# Side-chain changes in an antibody Fv against a TlpA family reductase

The target is a TlpA family protein disulfide reductase from a Vulcanimicrobiota bacterium.

Target sequence: MAKASSVLGVLCTALLAGCAHGSATQGASGTTQPQRAHAGSPAPGWTETSLPGPRLSSDSLRGKAVYLNFFATWCPPCNQEAPAIDALQREYGSRGLQVVGVDVLENAAKAQSFRDGHRLHYPVVVDTGVLRDAYDINGMPVHAFIDRGGILRKVVVGEMSPEAMRGNVEEILR

Starting Fv, numbered sequentially along each chain: VH: EVQLVESGGGLIQPGGSLRLSCVVSGFTISRFFMSWIRQAPGKGLEWVSVILVRGNTYYADSVKGRFTISRDSSQNTLYLQMNSLRAEDTAVYYCARFYGPFSAWGQGTLVTVSS VL: DIQMTQSPSPLSASVGDRVTITCQASQDILVALNWYQQKPGKAPKLLIHDADDLAAGVPSRFSGSGSGTDFTFTISSLQPEDIATYYCQQIYTSPATFGGGTKVEIK

Folding the sequences together gives this model.
């Protein structure tokens, strides 16, 4: 069955408003276009190779507040922020927080190096492009905050202070 | 095509000020970590400064307090304001993006600090 | 600041030789290391990123390895066009410091 362009075509009814990204999305009509991340909407589902392995699925996190941290080993603020993010997992895990590190377009060995080097207490997934595309990852790091109901509440592109991270974590735990 | 074009270099006396500009095309500078790198004549590469995606800045100790990195995202232009210049600041200054799999460097602009 | 110690400082080799340059970081930088080639009067050219990933368009005779504090750059068979100065750079944290460089010459 054809492409998912029909839904994005409808989305472009706003005249000059940002129809710049013409990629089609749709769960209707059987399209294979992945769900796009939009604040205020259900977060995209995913299944990825994980460390520890072998795989992790967003379905297994249903009911938890989820903090997705998109990183790469070449990213200085990602390396600088990792201890503070790990501290949030250790502090809020028993209250229903699950942090998931998302290694953007790197191999498993590099993802493992990051997890081991920062002694992280949360899983890291190795994204081959599905999550990058769903969240339109064009800058680094990216922080996505998903509430217990699976609604994406906030996406922040770029470096984030520990205080701002904490505030967002507390919001999605409410 | 990705291009980075530096300008604003020249001859200046010690204690003087210069502002370097780097006009970028082919990518949006606010989505990347953008840096200044310098190279004194006959010497190695020295990292000078970086501006991160949300605007946080870092500097080499040798320039901290004297140099300021900034950007104008609407003009896609990176700046380096250099104050209280010293002879040891004499170098070719490169505007660069080098984090991740893609590297983009300008051709450099020469700053000479001499009496 | 993370210091990057590069050796050998100058290097002479014959065409066809295996050339090895090492770079040591003063602390663990995981795999956050770039290798550059620079020819006189030119900006540096990225050869290897993330310790071992070859940049697009770079010949396969160039390679990198290592993690943590000890890194190696290799030219498997030196060609005349490979005469240049080579630099490592850590990008783990700011400042993103460079090694001192290794000038490679034909003997």
């Amino acid at each position: 069955m054809a492409k998912a362009s029909s839904v994005l075509g409808v989305l472009c009814t706003a005249l000059l408003a940002g129809c710049a990204h013409g990629s089609a999305t749709q769960g209707a009509s059987g399209t294979t276009q992945p769900q796009r991340a939009h604040a205020g909407s259900p977060a995209p589902g995913w299944t990825e190779t994980s460390l520890p392995g072998p795989r992790l699925s967003s379905d297994s996190l249903r009911g938890k507040a989820v903090y997705l941290n998109f990183f790469a080993t070449w990213c200085p603020p990602c390396n600088q922020e990792a201890p503070a993010i790990d501290a949030l997992q250790r502090e809020y895990g028993s209250r229903g927080l699950q942090v998931v590190g998302v290694d953007v377009l790197e191999n498993a060995a590099k993802a493992q190096s990051f997890r081991d080097g920062h002694r992280l207490h949360y899983p890291v997934v190795v994204d081959t492009g599905v999550l990058r595309d769903a969240y339109d990852i064009n800058g680094m790091p990216v922080h996505a905050f998903i509430d217990r109901g699976g609604i994406l509440r906030k996406v922040v592109v770029g470096e984030m202070s520990p205080e701002a991270m904490r505030g967002n974590v507390e919001e999605i735990l409410r | 095509e990705v291009q980075l074009v530096e300008s604003g270099g020249g001859l200046i006396q010690p204690g003087g000020s210069l502002r370097l500009s780097c006009v970028v095309s082919g990518f949006t500078i606010s989505r990347f970590f953008m840096s200044w790198i310098r190279q004194a004549p006959g010497k190695g590469l020295e990292w000078v400064s970086v501006i991160l995606v949300r605007g946080n800045t870092y500097y080499a100790d040798s320039v901290k307090g004297r140099f300021t990195i900034s950007r104008d995202s609407s003009q896609n232009t990176l700046y380096l304001q250099m104050n209280s210049l010293r002879a040891e600041d004499t170098a070719v200054y490169y505007c660069a993006r080098f984090y991740g799999p893609f590297s983009a460097w300008g051709q450099g602009t020469l700053v000479t600090v001499s009496s | 600041d993370i210091q990057m110690t590069q050796s050998p400082s100058p290097l002479s080799a014959s065409v066809g030789d295996r050339v090895t340059i090492t770079c040591q970081a003063s602390q663990d930088i995981l795999v956050a290391l770039n290798w550059y080639q620079q020819k006189p009067g030119k900006a540096p050219k990225l050869l290897i990123h993330d310790a071992d990933d070859l940049a697009a368009g770079v010949p396969s005779r160039f390679s990198g390895s290592g993690s943590g504090t000890d890194f190696t750059f290799t030219i498997s068979s030196l060609q005349p066009e490979d005469i240049a100065t080579y630099y490592c750079q850590q990008i783990y944290t700011s400042p993103a410091t460079f090694g001192g460089g290794t000038k490679v010459e034909i003997k």

Nothing here is measured: every structure and every effect on binding is a computed prediction.

## Light-chain T93G

Light-chain T93, in CDR-L3, only grazes target P76. The T93G change seems to hurt predicted binding badly, so the starting design remains the parent. Glycine still grazes P76, but heavy-chain R54 and N56 lose backbone hydrogen bonds to target E159. The local contacts do not explain this distant effect.

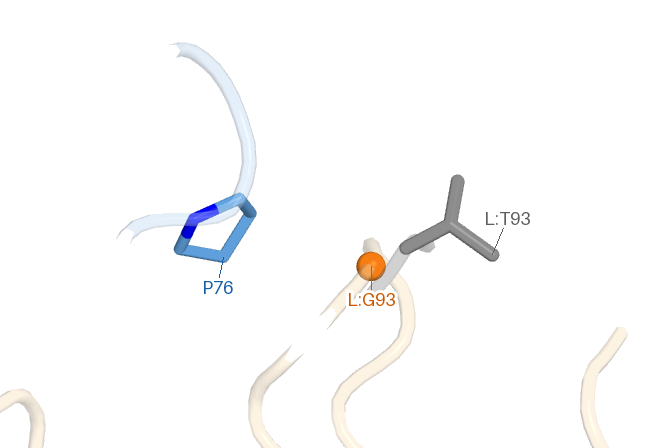
Light-chain T93G beside target P76, with the old side chain in gray, the new in orange and target residues in blue. The close-ups each come from a single predicted structure, whose polar contacts are dashed; the discussion ignores those that don't recur across predictions.

## Heavy-chain Y58V

Heavy-chain Y58, in CDR-H2, brushes target Q80. With Y58V, the Fv is predicted to bind better than the parent, and replaces it. Valine makes no lasting target contact, but heavy-chain R31 gains a hydrogen bond to the backbone of target D136, and heavy-chain F32 settles against target N138 and G139. Some packing on target P76, P77 and M140 is lost. Removing the ring may let the heavy chain sit differently.

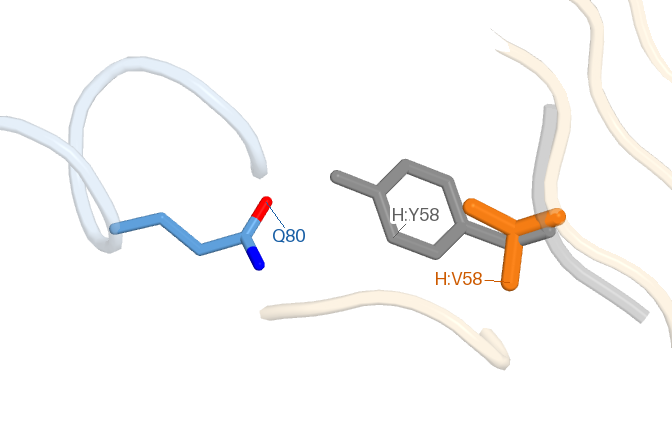
Heavy-chain Y58V with target Q80.

## Heavy-chain F33Y

Heavy-chain F33, in CDR-H1, lies against target W74, C75, P76 and P77. Against the parent, the F33Y mutant loses heavily on predicted affinity. Tyrosine hydrogen-bonds to the backbone of target M140 but leaves W74, while other heavy-chain rings lose packing on target G139 and L105. Accommodating a hydroxyl on this largely nonpolar patch may cost more than the new bond returns.

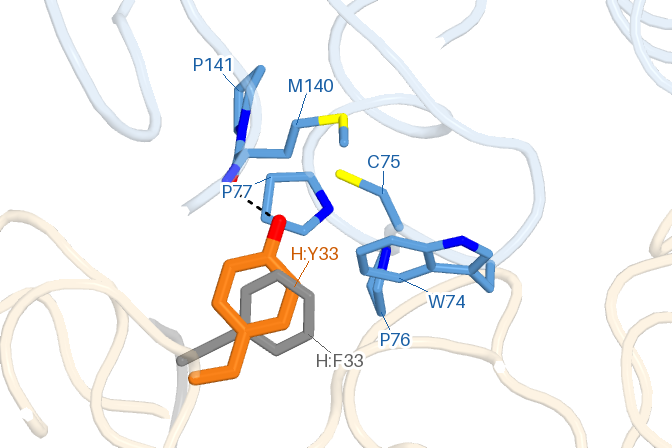
Heavy-chain F33Y with target W74 to P77, M140 and P141.

## Light-chain V31G

Light-chain V31, in CDR-L1, rests on target T73 and K110. Owing to V31G, the modelled complex weakens greatly. Glycine keeps neither contact, and heavy-chain F32 parts from target G139. Valine probably supplies useful nonpolar bulk against the threonine and the lysine's hydrocarbon stem.

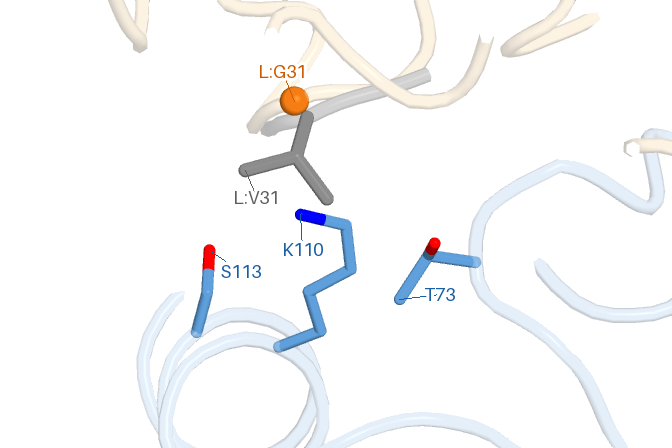
Light-chain V31G with target T73, K110 and S113.

## Heavy-chain F98K

Heavy-chain F98, in CDR-H3, has only glancing contact with target W74. Relative to the parent, F98K is predicted to be highly detrimental to binding. The mutant cannot be placed reliably on the target, so its contacts are unknown. The ring may support the antibody's own loop structure in a way that charged, flexible lysine cannot.

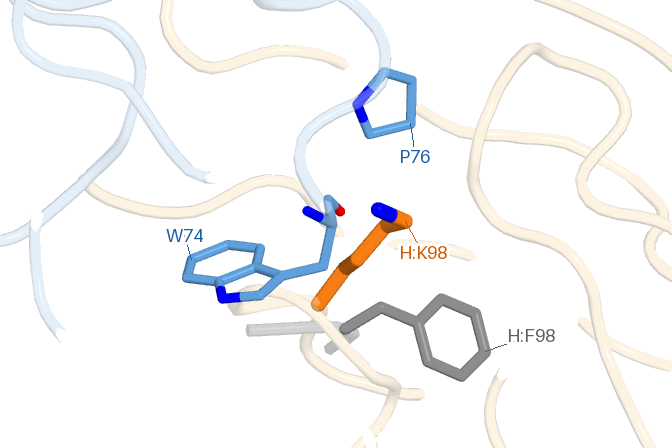
Heavy-chain F98K laid onto the parent's pose, with target W74 and P76.

## Heavy-chain F33Y and light-chain L30V

This mutant pairs F33Y, at the heavy-chain ring covering target W74 to P77, with L30V, at a CDR-L1 leucine touching target F114. Its predicted affinity trails the parent's by a wide margin. Tyrosine retains only the two prolines, and valine meets target S113 instead of F114. Since F33Y alone is already very unfavorable, the effect of L30V cannot be judged.

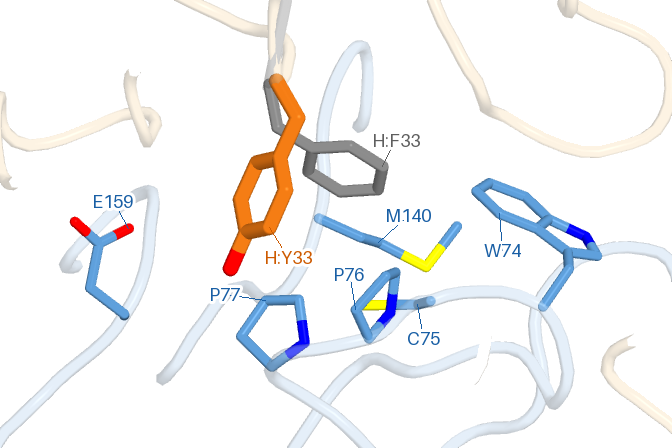
Heavy-chain F33Y in the double mutant, with target W74 to P77, M140 and E159.

## Heavy-chain L52Y and N56S

Heavy-chain L52 and N56, in CDR-H2, both touch target E159, and N56 also hydrogen-bonds to it. Together, L52Y and N56S seem to help predicted binding, and this mutant becomes the parent.

Tyrosine keeps the E159 contact and reaches target P76 and P77, while serine preserves the hydrogen bonds. Heavy-chain G55 adds a backbone bond to E159, although CDR-H1 gives up its recently gained contacts with target D136, N138 and G139. Aromatic rings pack well on proline, which may explain the gain, but neither change is tested alone.

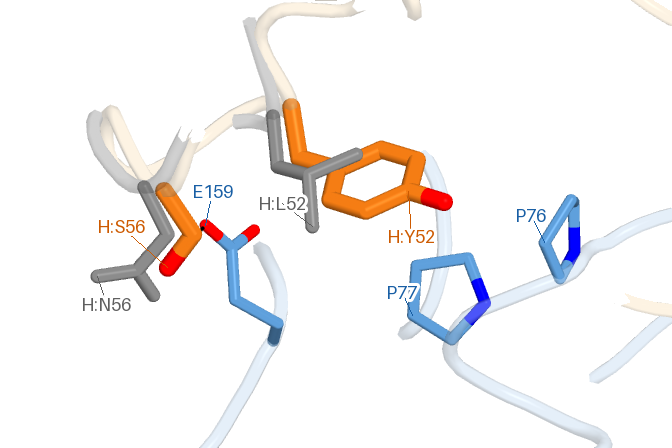
Heavy-chain L52Y and N56S with target P76, P77 and E159.

## Light-chain L30Y and Y92D

Light-chain L30 now skims target N79 and the helix from S113 to H118. Light-chain Y92, in CDR-L3, lies against target N79 and H118, with a backbone hydrogen bond to N79. With L30Y and Y92D, the Fv is expected to be a much poorer binder than the parent. No dependable pose emerges. Crowding at position 30 or replacing a ring with a charge at 92 could be responsible.

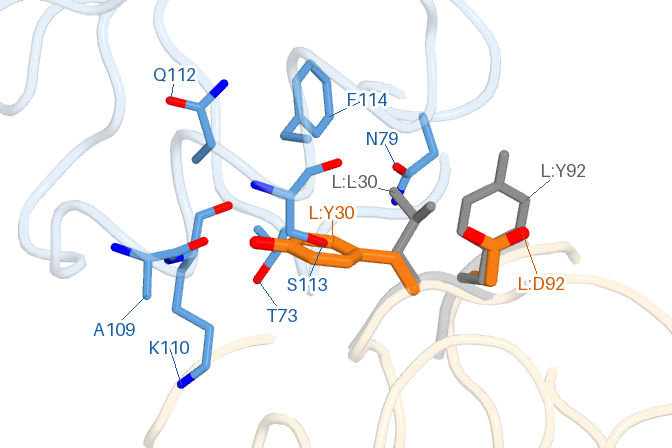
Light-chain L30Y and Y92D laid onto the parent's pose, near target N79, K110, S113 and F114.

## Heavy-chain S56G and light-chain S94L

Heavy-chain S56 touches and hydrogen-bonds to target E159, while light-chain S94, in CDR-L3, just reaches target P76. Against the parent, the mutant with S56G and S94L loses badly on computed affinity. Glycine keeps only the backbone bond. Leucine packs against P76, but heavy-chain F33 and Y52 both lose that proline. Either the missing hydroxyl or displacement of these rings may account for the decline.

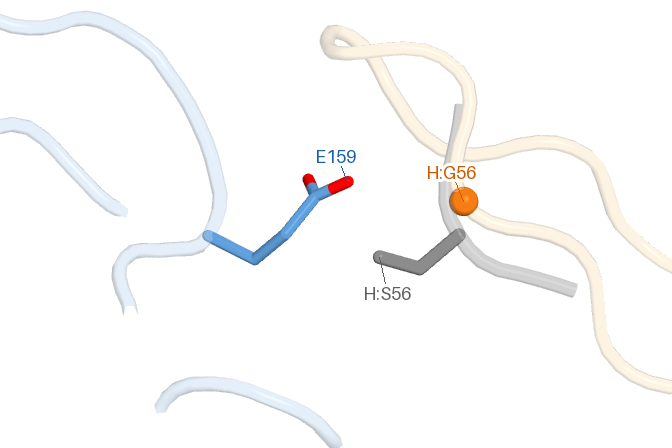
Heavy-chain S56G with target E159.

## Heavy-chain V53D and R54H

Heavy-chain V53 and R54, in CDR-H2, together cover target V156 to E159, and both form backbone hydrogen bonds with E159. Owing to V53D and R54H, the predicted complex weakens sharply. Both new residues bond to the backbone of target M140. Histidine still hydrogen-bonds to E159, but the backbone bonds from heavy-chain positions 53 to 55 disappear. The pair seems to pull the loop out of register, perhaps because aspartate suits valine's nonpolar site poorly.

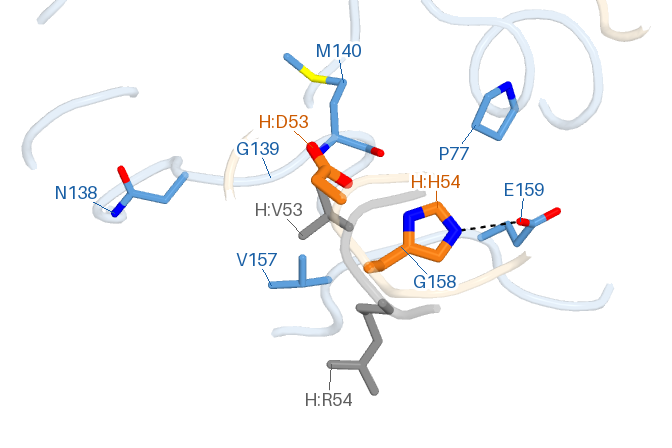
Heavy-chain V53D and R54H, with the parent laid onto the new pose, near target N138 to M140 and V157 to E159.

## Light-chain Y92M

Light-chain Y92 spans target N79 and H118. Relative to the parent, Y92M is predicted to be detrimental to binding. Methionine still touches N79 but loses the backbone bond and the H118 contact. A flexible chain probably bridges these residues less well than a broad, rigid ring.

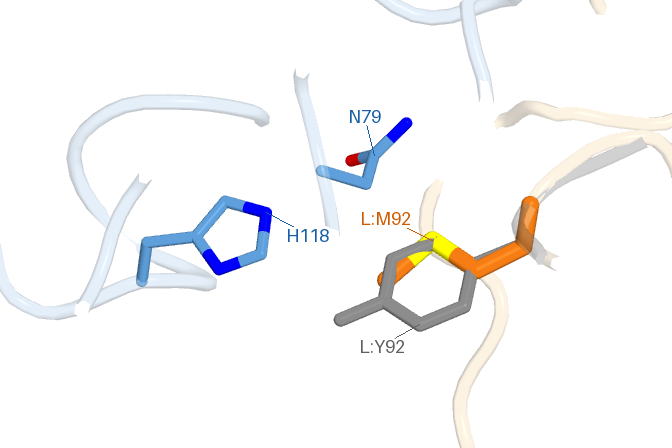
Light-chain Y92M with target N79 and H118.

## Heavy-chain R54W

Heavy-chain R54 runs along target V156 to E159, hydrogen-bonding through both backbone and side chain. The predicted affinity conferred by R54W falls far below the parent's. Tryptophan loses those bonds and leaves V156 and V157 for target P77, M140 and P141, while heavy-chain F33 loses target C75 to P77. The bulky indole appears to disrupt both patches at once.

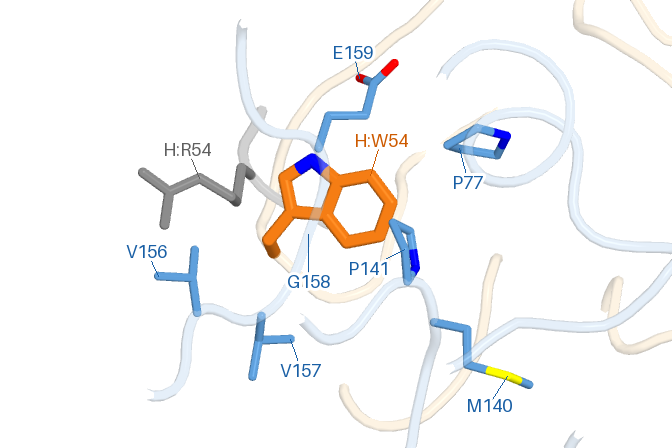
Heavy-chain R54W with target P77, M140, P141 and V156 to E159.

## Heavy-chain F33G

In this parent, heavy-chain F33 contacts target W74 to P77 and M140. The F33G change seems to hurt predicted binding. Glycine holds none of these contacts, although heavy-chain F98 and P101 pick up target P76 and W74, respectively. This compensation may explain why the loss is milder than with tyrosine, though the two mutants have different parents.

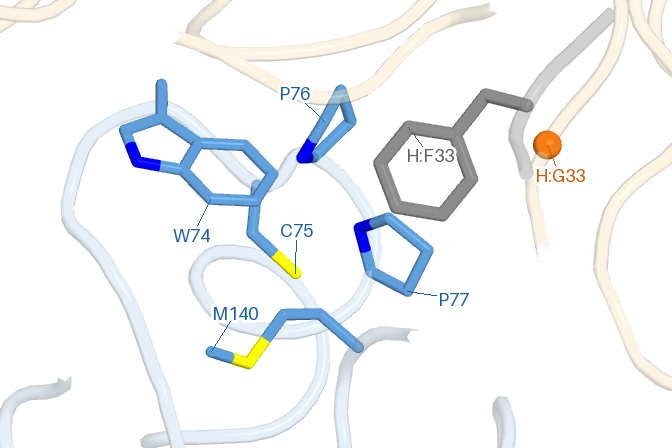
Heavy-chain F33G with target W74 to P77 and M140.

## Light-chain I91V

Light-chain I91, in CDR-L3, sits against target W74. With I91V, the Fv is predicted to bind better than the parent, and the change is kept. Valine still touches W74. Heavy-chain R31 and F32 regain their contacts with target D136, N138 and G139, while heavy-chain F33 releases target P77 and M140. Trimming one carbon may let the Fv settle differently while preserving nonpolar contact with the indole.

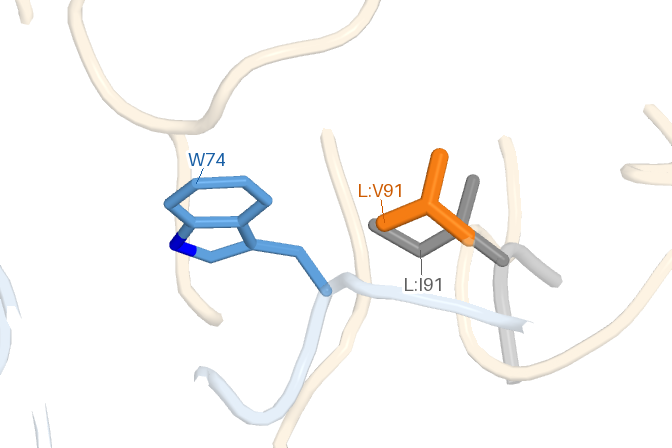
Light-chain I91V with target W74.

## What the target wants from a binder

The best design carries heavy-chain L52Y, N56S and Y58V with light-chain I91V. It is predicted to bind far better than the starting Fv, and its interface is modelled with confidence.

Final sequence: VH: EVQLVESGGGLIQPGGSLRLSCVVSGFTISRFFMSWIRQAPGKGLEWVSVIYVRGSTVYADSVKGRFTISRDSSQNTLYLQMNSLRAEDTAVYYCARFYGPFSAWGQGTLVTVSS VL: DIQMTQSPSPLSASVGDRVTITCQASQDILVALNWYQQKPGKAPKLLIHDADDLAAGVPSRFSGSGSGTDFTFTISSLQPEDIATYYCQQVYTSPATFGGGTKVEIK

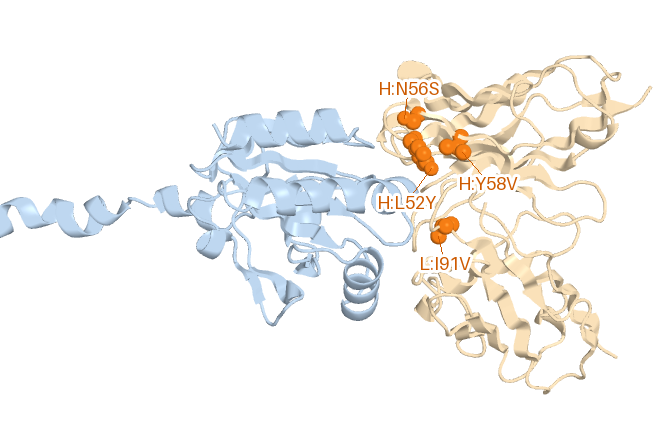
The final complex, with the target in pale blue, the Fv in pale orange and side chains that differ from the start as orange spheres.

Over target W74 to P77, the predictions favor closely fitted aromatic and nonpolar side chains: phenylalanine at heavy-chain 33, valine at light-chain 91 and, tested only alongside N56S, tyrosine at heavy-chain 52. Along target V156 to E159, they favor heavy-chain V53, R54, G55 and a small polar residue at 56, all making backbone hydrogen bonds with E159.

They also favor a ring at light-chain 92, against target N79 and H118, and nonpolar bulk at light-chain 31, against target T73 and K110. Light-chain D52 and D53 form salt bridges with K110, and heavy-chain Y99 and F102 cover target L105, but these positions are untested.

The predictions disfavor glycine at light-chain 31 or 93, glycine or tyrosine at heavy-chain 33, tryptophan at heavy-chain 54 and lysine at heavy-chain 98. Even a residue with little target contact can matter, so each change is best judged by its modelled effect on the whole interface.